# Nanobody substitutions against a Prunus RING-type E3 ubiquitin transferase

The target is a RING-type E3 ubiquitin transferase from Prunus, possibly a single domain of it.

Target sequence: MEACIKIEVIVDDVAEDDEVQPAFVPASKSAIEKLERVRVETAGVCCSVCIAEIAVGSEGRGLPCSHIYHEACIVEWLEKSHFCPLCRFSLPA

Starting nanobody, numbered sequentially along the chain: QVQLQESGGGLVQAGGSLRLSCAASGHALDPYIIGWFRQAPGKEREFVGAISWLVGSASYADSVKDRFTISRDNAKNTVYLEMNNLKPEDTAVYYCAAGGIDRLLLNRPEGYRYWGQGTQVTVSS

Computed backbone of the complex, before any changes:
């Protein structure tokens, strides 16, 4: 199950900003409850919250920006930050 | 800002074990990935492994898989790198780094914003 680190190596780009912004504001409970359920049908889909693959045939949660995560991982993340971990798409806070 | 300080380096015989610590101070680590890197003389900084602070899961470079373990202690705000069955080629300065909002660079130094000063590990044969 190494794929997630290697796949991320192959993809490029550096966004220069910052990530780092300290003011973490949670997503609203409604936004978290409304996350789309997504069945992962393709190998190699990775949850960047835990750095691990989402098993083929299992169900993840998708954000409106289309990034997919394990349910427990993204719920825990969004309870601290209302931004997508990968692209910083902003959910309702 | 996050400040990182590695400790626990030293001289150890091949086959031995060593545990490094990475103590963090400053802001909370919850949104960060904490990575370990190492740099041998004359070489580029090499990825060793990383842990997701939020959920505690870790991933490793193939060269150290099965010998190294990364863990965290939330109460002490500290990440550990346990190194077992050490080999002379593990000799390097080991750095911890915090970053990870940009997950696409987890195995590259460019994915990490904050760095410790490093701790030397020397494995004698």
């Amino acid at each position: 199950m190494e794929a997630c680190i290697k796949i991320e190596v192959i993809v490029d780009d550096v966004a220069e900003d910052d990530e780092v912004q300290p003011a973490f504001v949670p997503a609203s409970k409604s936004a978290i409850e409304k996350l789309e359920r997504v069945r992962v049908e393709t190998a190699g889909v990775c949850c960047s919250v835990c750095i691990a693959e989402i098993a083929v045939g299992s169900e993840g949660r998708g954000l409106p920006c289309s990034h997919i995560y394990h349910e427990a991982c993204i719920v825990e993340w969004l309870e601290k930050s209302h931004f997508c971990p990968l692209c910083r798409f902003s959910l309702p806070a | 800002q996050v400040q990182l300080q590695e400790s626990g380096g030293g001289l150890v015989q091949a086959g031995g074990s060593l545990r490094l610590s990475c103590a963090a101070s400053g802001h909370a680590l919850d949104p960060y990935i904490i990575g370990w890197f190492r740099q041998a003389p004359g070489k580029e900084r090499e990825f060793v492994g990383a842990i997701s602070w939020l959920v505690g899961s870790a991933s490793y470079a193939d060269s150290v898989k099965d010998r190294f373990t990364i863990s965290r202690d939330n109460a002490k705000n500290t990440v550990y790198l346990e190194m077992n069955n050490l080999k002379p080629e593990d000799t390097a300065v080991y750095y911890c780094a915090a970053g990870g909002i940009d997950r696409l660079l987890l195995n590259r130094p460019e994915g990490y914003r904050y760095w410790g000063q490093g701790t030397q590990v020397t494995v004698s044969s």

Every structure here is predicted, and each reported effect rests on a computed assessment of the modelled interface, not on a measurement.

## The CDR loops and their footing on the target

The first variant carries D102→G in CDR3. The starting nanobody has no reliable docked position, so D102 has no contacts to describe. The variant is predicted to bind much better and becomes the parent sequence, the design on which further substitutions are made. G102 only grazes target S48, P85 and L86, so the gain probably comes from shedding a charged side chain or letting the loop bend more freely.

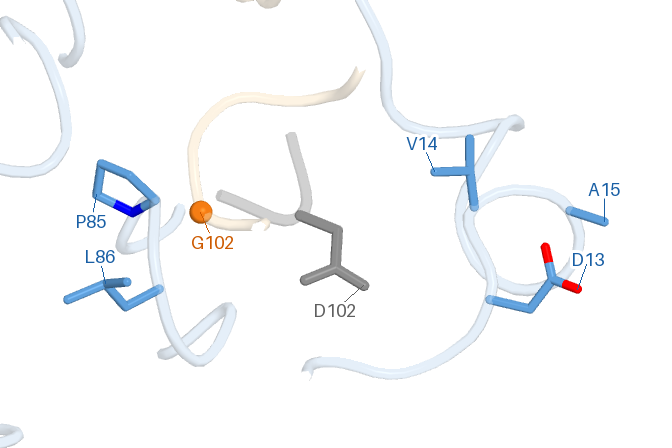
D102→G near target D13, V14, A15, P85 and L86, with the old side chain in gray, the new one in orange and target residues in blue. Here and below, any dashes link polar atoms that lie close in one sampled model; a bond that most other predictions lack is treated as absent in the text.

The next variant combines A50→V, V55→I and N107→A. In CDR2, A50 brushes target I51, and V55 rests on target V49, C50 and C73. In CDR3, N107 lies against target I5 and K6 and forms a backbone hydrogen bond with I5. Predicted binding is essentially unchanged, and the parent stays. Binder V50 sits more firmly on target I51 and I55 keeps the valine's partners, while A107 loses the hydrogen bond and most of its contact. Gains and losses may cancel.

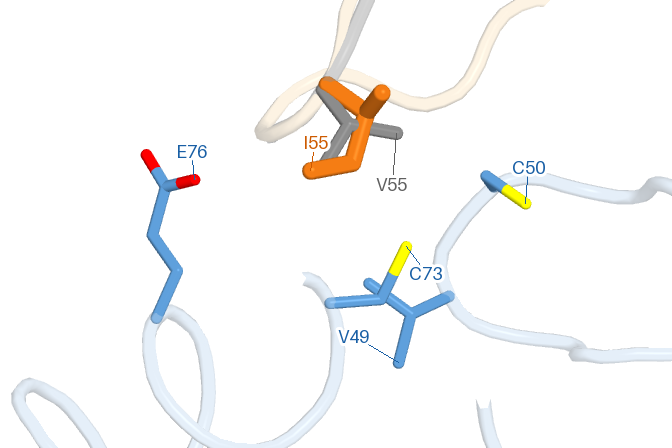
V55→I with target V49, C50, C73 and E76.

L105→R replaces a CDR3 leucine that packs against target E8 and I10 and bonds, backbone to backbone, with target I7. This variant is predicted to bind worse and is dropped. The arginine touches E8 but loses both I10 and the backbone bond. An acidic neighbor might seem to invite a positive charge, yet no salt bridge forms to offset those losses.

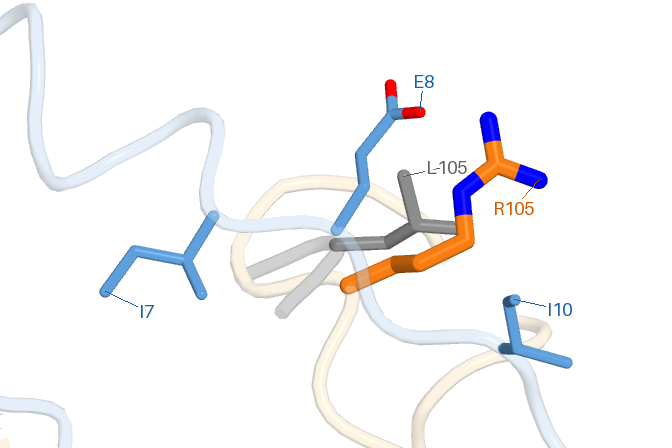
L105→R with target I7, E8 and I10.

In CDR1, D30→W exchanges an aspartate that lies against target K80 and forms a salt bridge with it. Predicted affinity is much higher, and W30 joins G102 in the parent sequence. The tryptophan packs against target F24, W77 and K80. Its broad ring can cover aromatic side chains and the hydrocarbon stem of the lysine, which is probably worth more than a charge pair that competes with water.

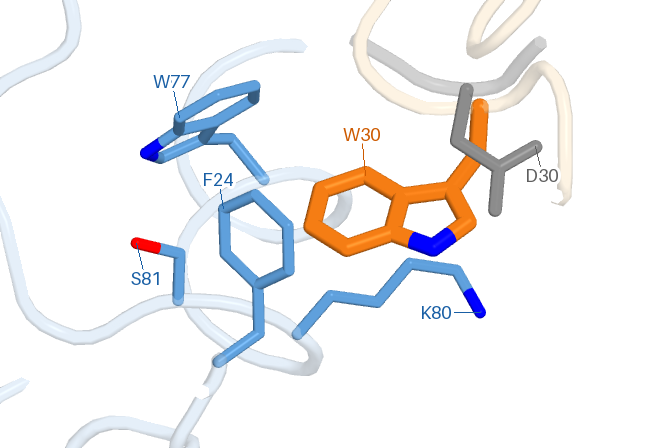
D30→W with target F24, W77, K80 and S81.

G100→Y, L105→R and N107→L are tried together in CDR3. G100 has no lasting contact with the target. L105 now lies on target E8 and V9 and N107 on target I5 and K6, each with its backbone bond. Predicted binding stays about the same, so the parent is kept. Both backbone bonds disappear, but Y100 hydrogen bonds to target R88 and binder L104 gains a backbone bond with target V9. These may compensate for an arginine that was unfavorable alone in the earlier parent.

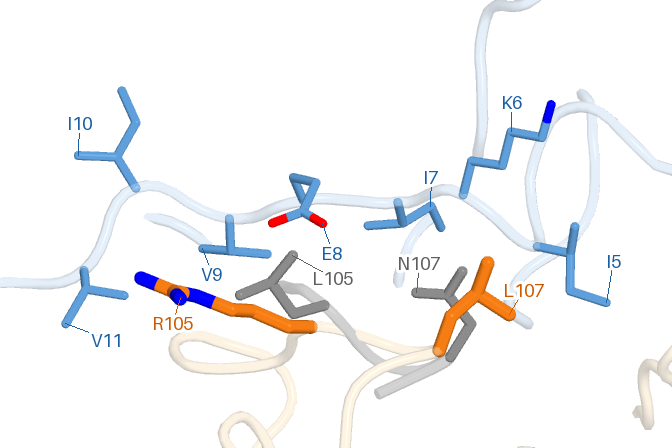
L105→R and N107→L along target residues I5 to V11.

## CDR2 and the target loop around C50

S52→I replaces a serine that hydrogen bonds to the backbone of target V49 and sits against target C50. The variant is predicted to bind much worse and is set aside. Isoleucine packs on target V49 and I51, but the hydrogen bond is gone and the nanobody shifts, pulling its W30 off target W77 and its L54 off target E76. The site appears to need a small polar side chain.

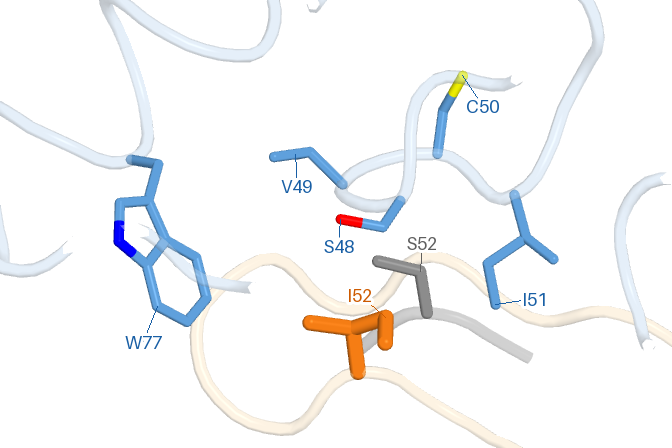
S52→I with target S48, V49, C50, I51 and W77.

V55→L lengthens a side chain that, in this parent, contacts target V49, C50, C73 and E76. Predicted binding is sharply reduced, and valine stays. Leucine keeps V49, C50 and C73 but loses E76, and binder L104 comes off target V9. Valine and isoleucine branch right next to the backbone, whereas leucine branches one carbon farther out, a shape that may fit this site poorly.

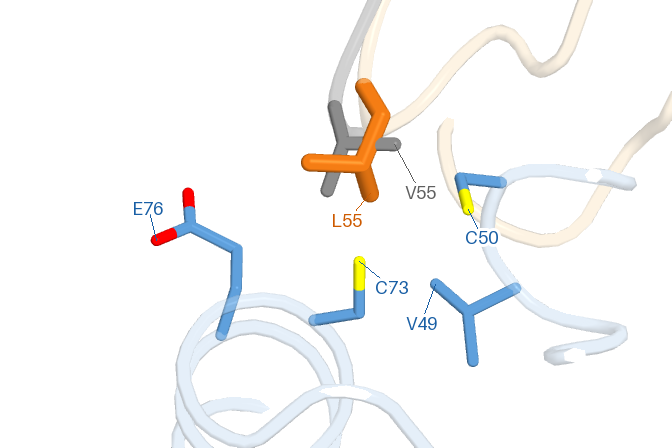
V55→L with target V49, C50, C73 and E76.

S59→A removes the hydroxyl from a serine that touches target I51 and hydrogen bonds to its backbone. Predicted affinity is about the same, and the substitution is not kept. Alanine still rests on I51, so the hydrogen bond seems dispensable, perhaps because water can take its place.

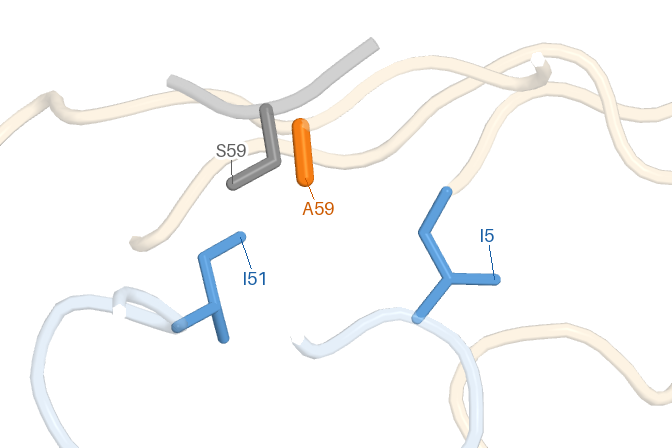
S59→A with target I5 and I51.

S52→L puts a leucine in place of the serine that bonds to the backbone of target V49 and touches target C50. This is expected to hurt binding badly, and the parent is unchanged. The nanobody no longer docks with any confidence, so there are no new contacts to examine. Like isoleucine, leucine adds bulk and cannot supply the hydrogen bond.

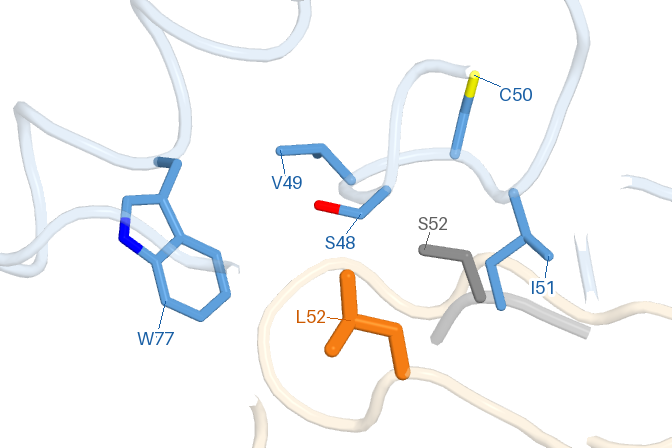
S52→L with target S48, V49, C50, I51 and W77.

S57→K alters another CDR2 serine, this one hydrogen bonded to the backbone of target C50. Predicted binding is largely unaffected, and serine is retained. The lysine gives up the bond and lies against target C50 and A52. Its long, flexible chain may recover through packing what the hydroxyl provided.

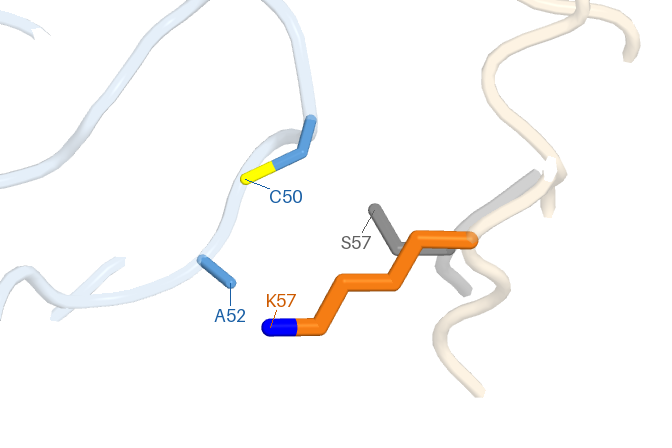
S57→K with target C50 and A52.

## CDR3 and the target's N-terminal stretch

R103→S, L105→I and N107→P arrive in one variant. R103 only skims target D17, while L105 and N107 lie along target I5 to V9, with backbone bonds to I7 and I5 respectively. Predicted affinity hardly moves, and the parent stands. S103 lightly touches target V9 and V11, I105 grazes target I5 and K6, and P107 makes no stable contact. Both backbone bonds are lost at no evident cost, which suggests that this part of CDR3 can settle in more than one way.

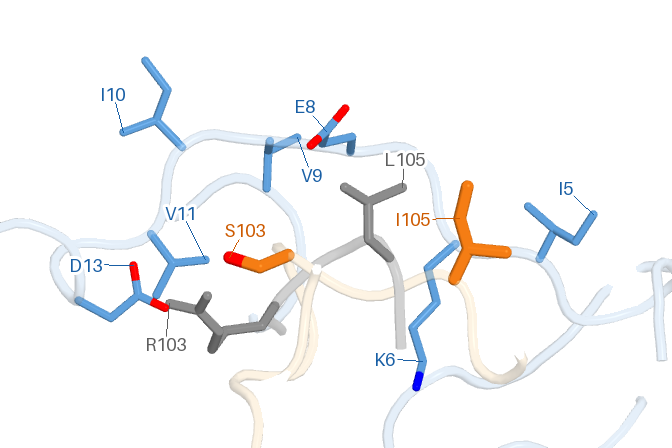
L105→I and R103→S with target I5, K6, E8, V9, I10, V11 and D13.

## CDR2 between the target's loop and helix

S52→G strips away the side chain that bonds to the backbone of target V49 and touches target C50. Predicted affinity is far lower, so serine remains. Again no dependable complex emerges. Glycine adds no bulk, so crowding cannot explain all the results here. Isoleucine, leucine and glycine all lack the hydroxyl, which points to its hydrogen bond as a likely anchor.

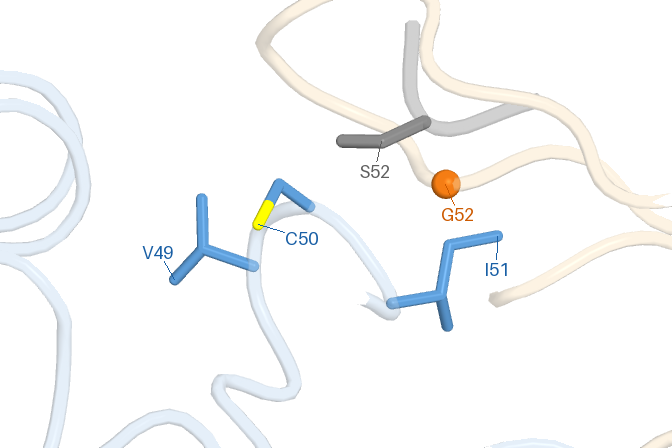
S52→G with target V49, C50 and I51.

L54→I rearranges a side chain that packs against E76, W77 and K80 on a target helix. The variant is predicted to bind far worse and is discarded. Isoleucine keeps W77 and picks up target V49, but loses E76 and K80. Farther away, a salt bridge between binder R113 and target D18 also goes. Although the two residues are isomers, leucine carries its branch farther out and seems better able to span the helix face.

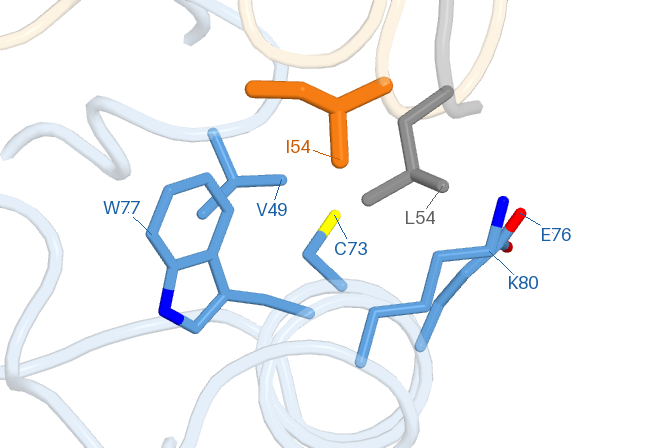
L54→I with target V49, C73, E76, W77 and K80.

S57→D puts a negative charge where the serine bonds to the backbone of target C50. Predicted binding is greatly reduced, and the variant is not carried forward. Aspartate touches C50 without the hydrogen bond, and the R113 salt bridge with target D18 is lost. Lysine also lacked the hydrogen bond and was tolerated, so the likelier problem is a carboxylate, which cannot donate a hydrogen, held close to the target's backbone oxygens.

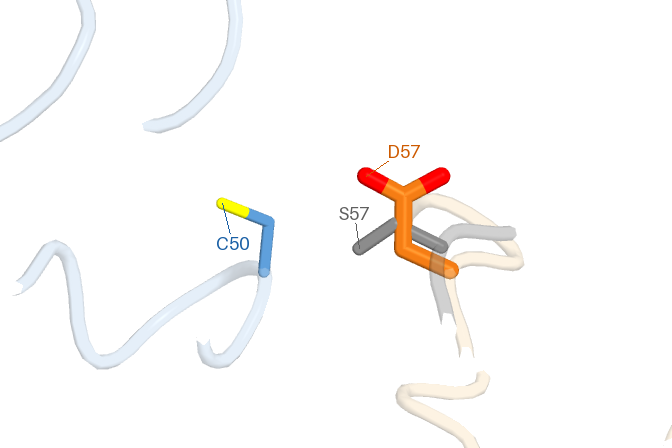
S57→D with target C50.

S57→N offers a neutral amide in place of the same hydroxyl at target C50. This is expected to hurt binding, though less than aspartate, and the parent is kept. Asparagine preserves the bond to C50, but contacts fall away elsewhere: binder S59 with target I51, L105 with target V9, and R113 with target D18. The local contacts do not explain the result, though a short, branched side chain may sit less easily here than serine or lysine.

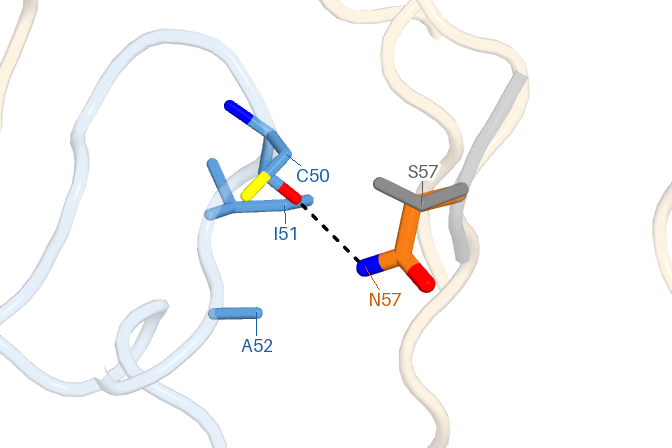
S57→N with target C50, I51 and A52.

L54→V shortens the leucine that spans target E76, W77 and K80. Predicted affinity is much lower, and leucine stays. Like isoleucine, valine contacts target V49 and W77 and misses E76 and K80. A new salt bridge between binder K65 and target E2 does not make up the difference. The shared pattern supports the idea that this position needs leucine's reach and shape.

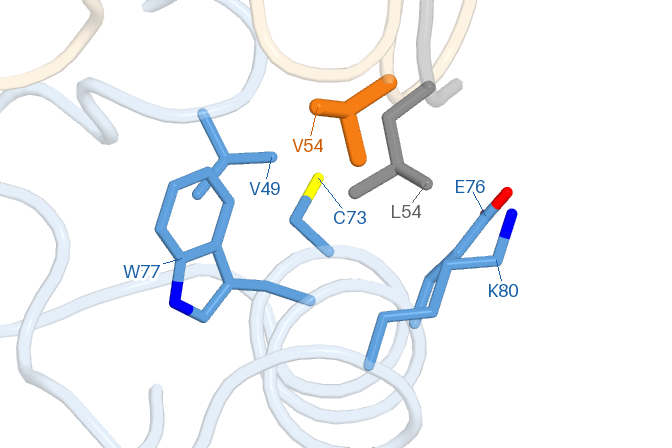
L54→V with target V49, C73, E76, W77 and K80.

## CDR1 and CDR3 around the interface

N107→Y swaps in an aromatic ring for the asparagine that lies on target I5 and K6 and makes a backbone bond with I5. The variant is predicted to bind worse and is dropped. Tyrosine keeps both packing partners but loses the bond, and binder L105 leaves target V9. Alanine, leucine and proline also lost that bond with no net penalty, although always alongside other substitutions, so the ring's bulk may be part of the cost.

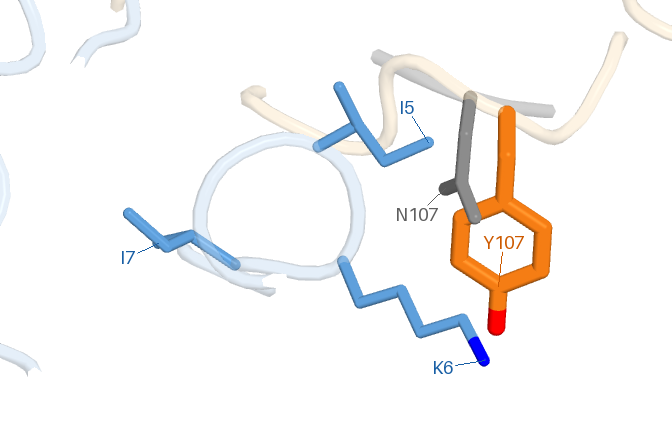
N107→Y with target I5, K6 and I7.

Another variant brings together A28→D in CDR1, V55→I in CDR2 and G100→Y in CDR3. Neither A28 nor G100 holds a steady contact, while V55 sits on target V49, C50, C73 and E76. Predicted binding is improved, and all three enter the parent sequence. D28 has no stable partner, I55 keeps all the valine's partners, and Y100 grazes target D18 and Q21. Binder L104 adds packing on target E8, and L106 adds a backbone bond with target I5. A better-seated CDR3 could explain the gain, but no single substitution can be credited. V55→I and G100→Y each appeared earlier in a combination with no net effect.

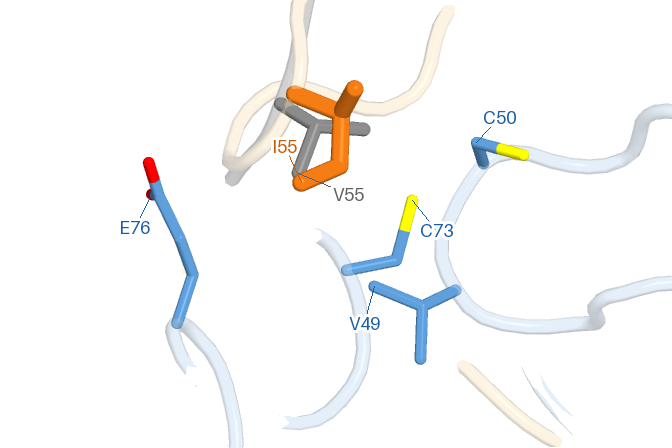
V55→I with target V49, C50, C73 and E76.

P31→R, R108→E and R113→K are then made together. P31 in CDR1 rests on target F24. In CDR3, R108 has no lasting contact, and R113 now only brushes target D17, D18 and E19. Predicted binding is about unchanged, and the parent is retained. R31 still packs on F24, joined by binder D28, while E108 has no steady partner and K113 grazes D17. The charge changes probably matter little because they neither make nor break a firm pairing.

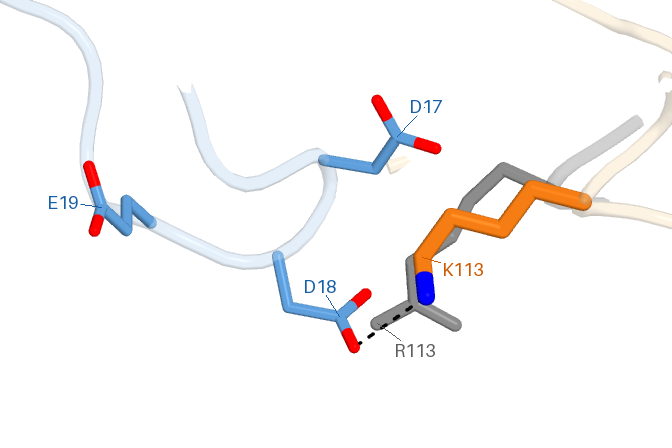
R113→K with target D17, D18 and E19.

## What this target wants from a binder

The best design carries A28→D, D30→W, V55→I, G100→Y and D102→G. It has a confidently modelled interface and is predicted to bind much better than the starting nanobody.

Final sequence: QVQLQESGGGLVQAGGSLRLSCAASGHDLWPYIIGWFRQAPGKEREFVGAISWLIGSASYADSVKDRFTISRDNAKNTVYLEMNNLKPEDTAVYYCAAGYIGRLLLNRPEGYRYWGQGTQVTVSS

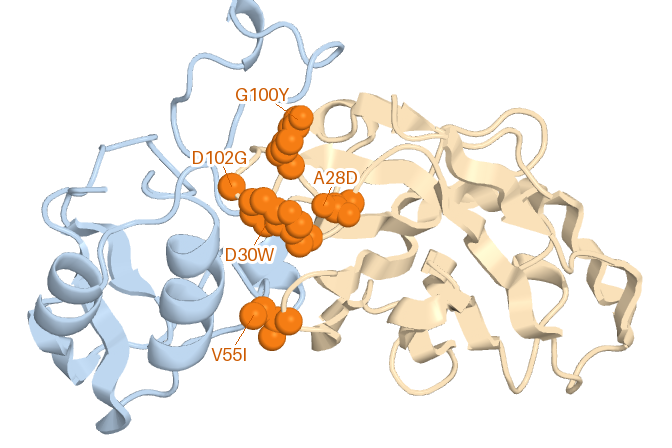
The whole final complex, with the target in pale blue, the binder in pale orange and the side chains that differ from the start as orange spheres.

The predictions favor a binder that covers the target's nonpolar surface around F24, V49 and W77 while hydrogen bonding to the backbone of the loop at V49 and C50. Binder position 30 does well with a large aromatic side chain spanning target F24, W77 and K80, even at the cost of a salt bridge. Position 52 needs its serine, position 54 the reach of leucine along the helix, and position 55 valine or isoleucine against target V49, C50, C73 and E76. In CDR3, glycine is strongly favored over aspartate at 102, I101 rests on target V49 and W77, and L104, L106 and N107 follow the target's N-terminal stretch.

The predictions argue against glycine or bulky hydrophobic residues at binder position 52, isoleucine or valine at 54, leucine at 55, and aspartate or asparagine at 57. Arginine at 105 and tyrosine at 107 are also unfavorable as single substitutions. There is more latitude at 59 and, judging from combined variants, at 31, 103, 108 and 113. In the core of this interface, the modelled preferences are narrow enough that moving a single methyl group can matter more than changing several charges at the edge.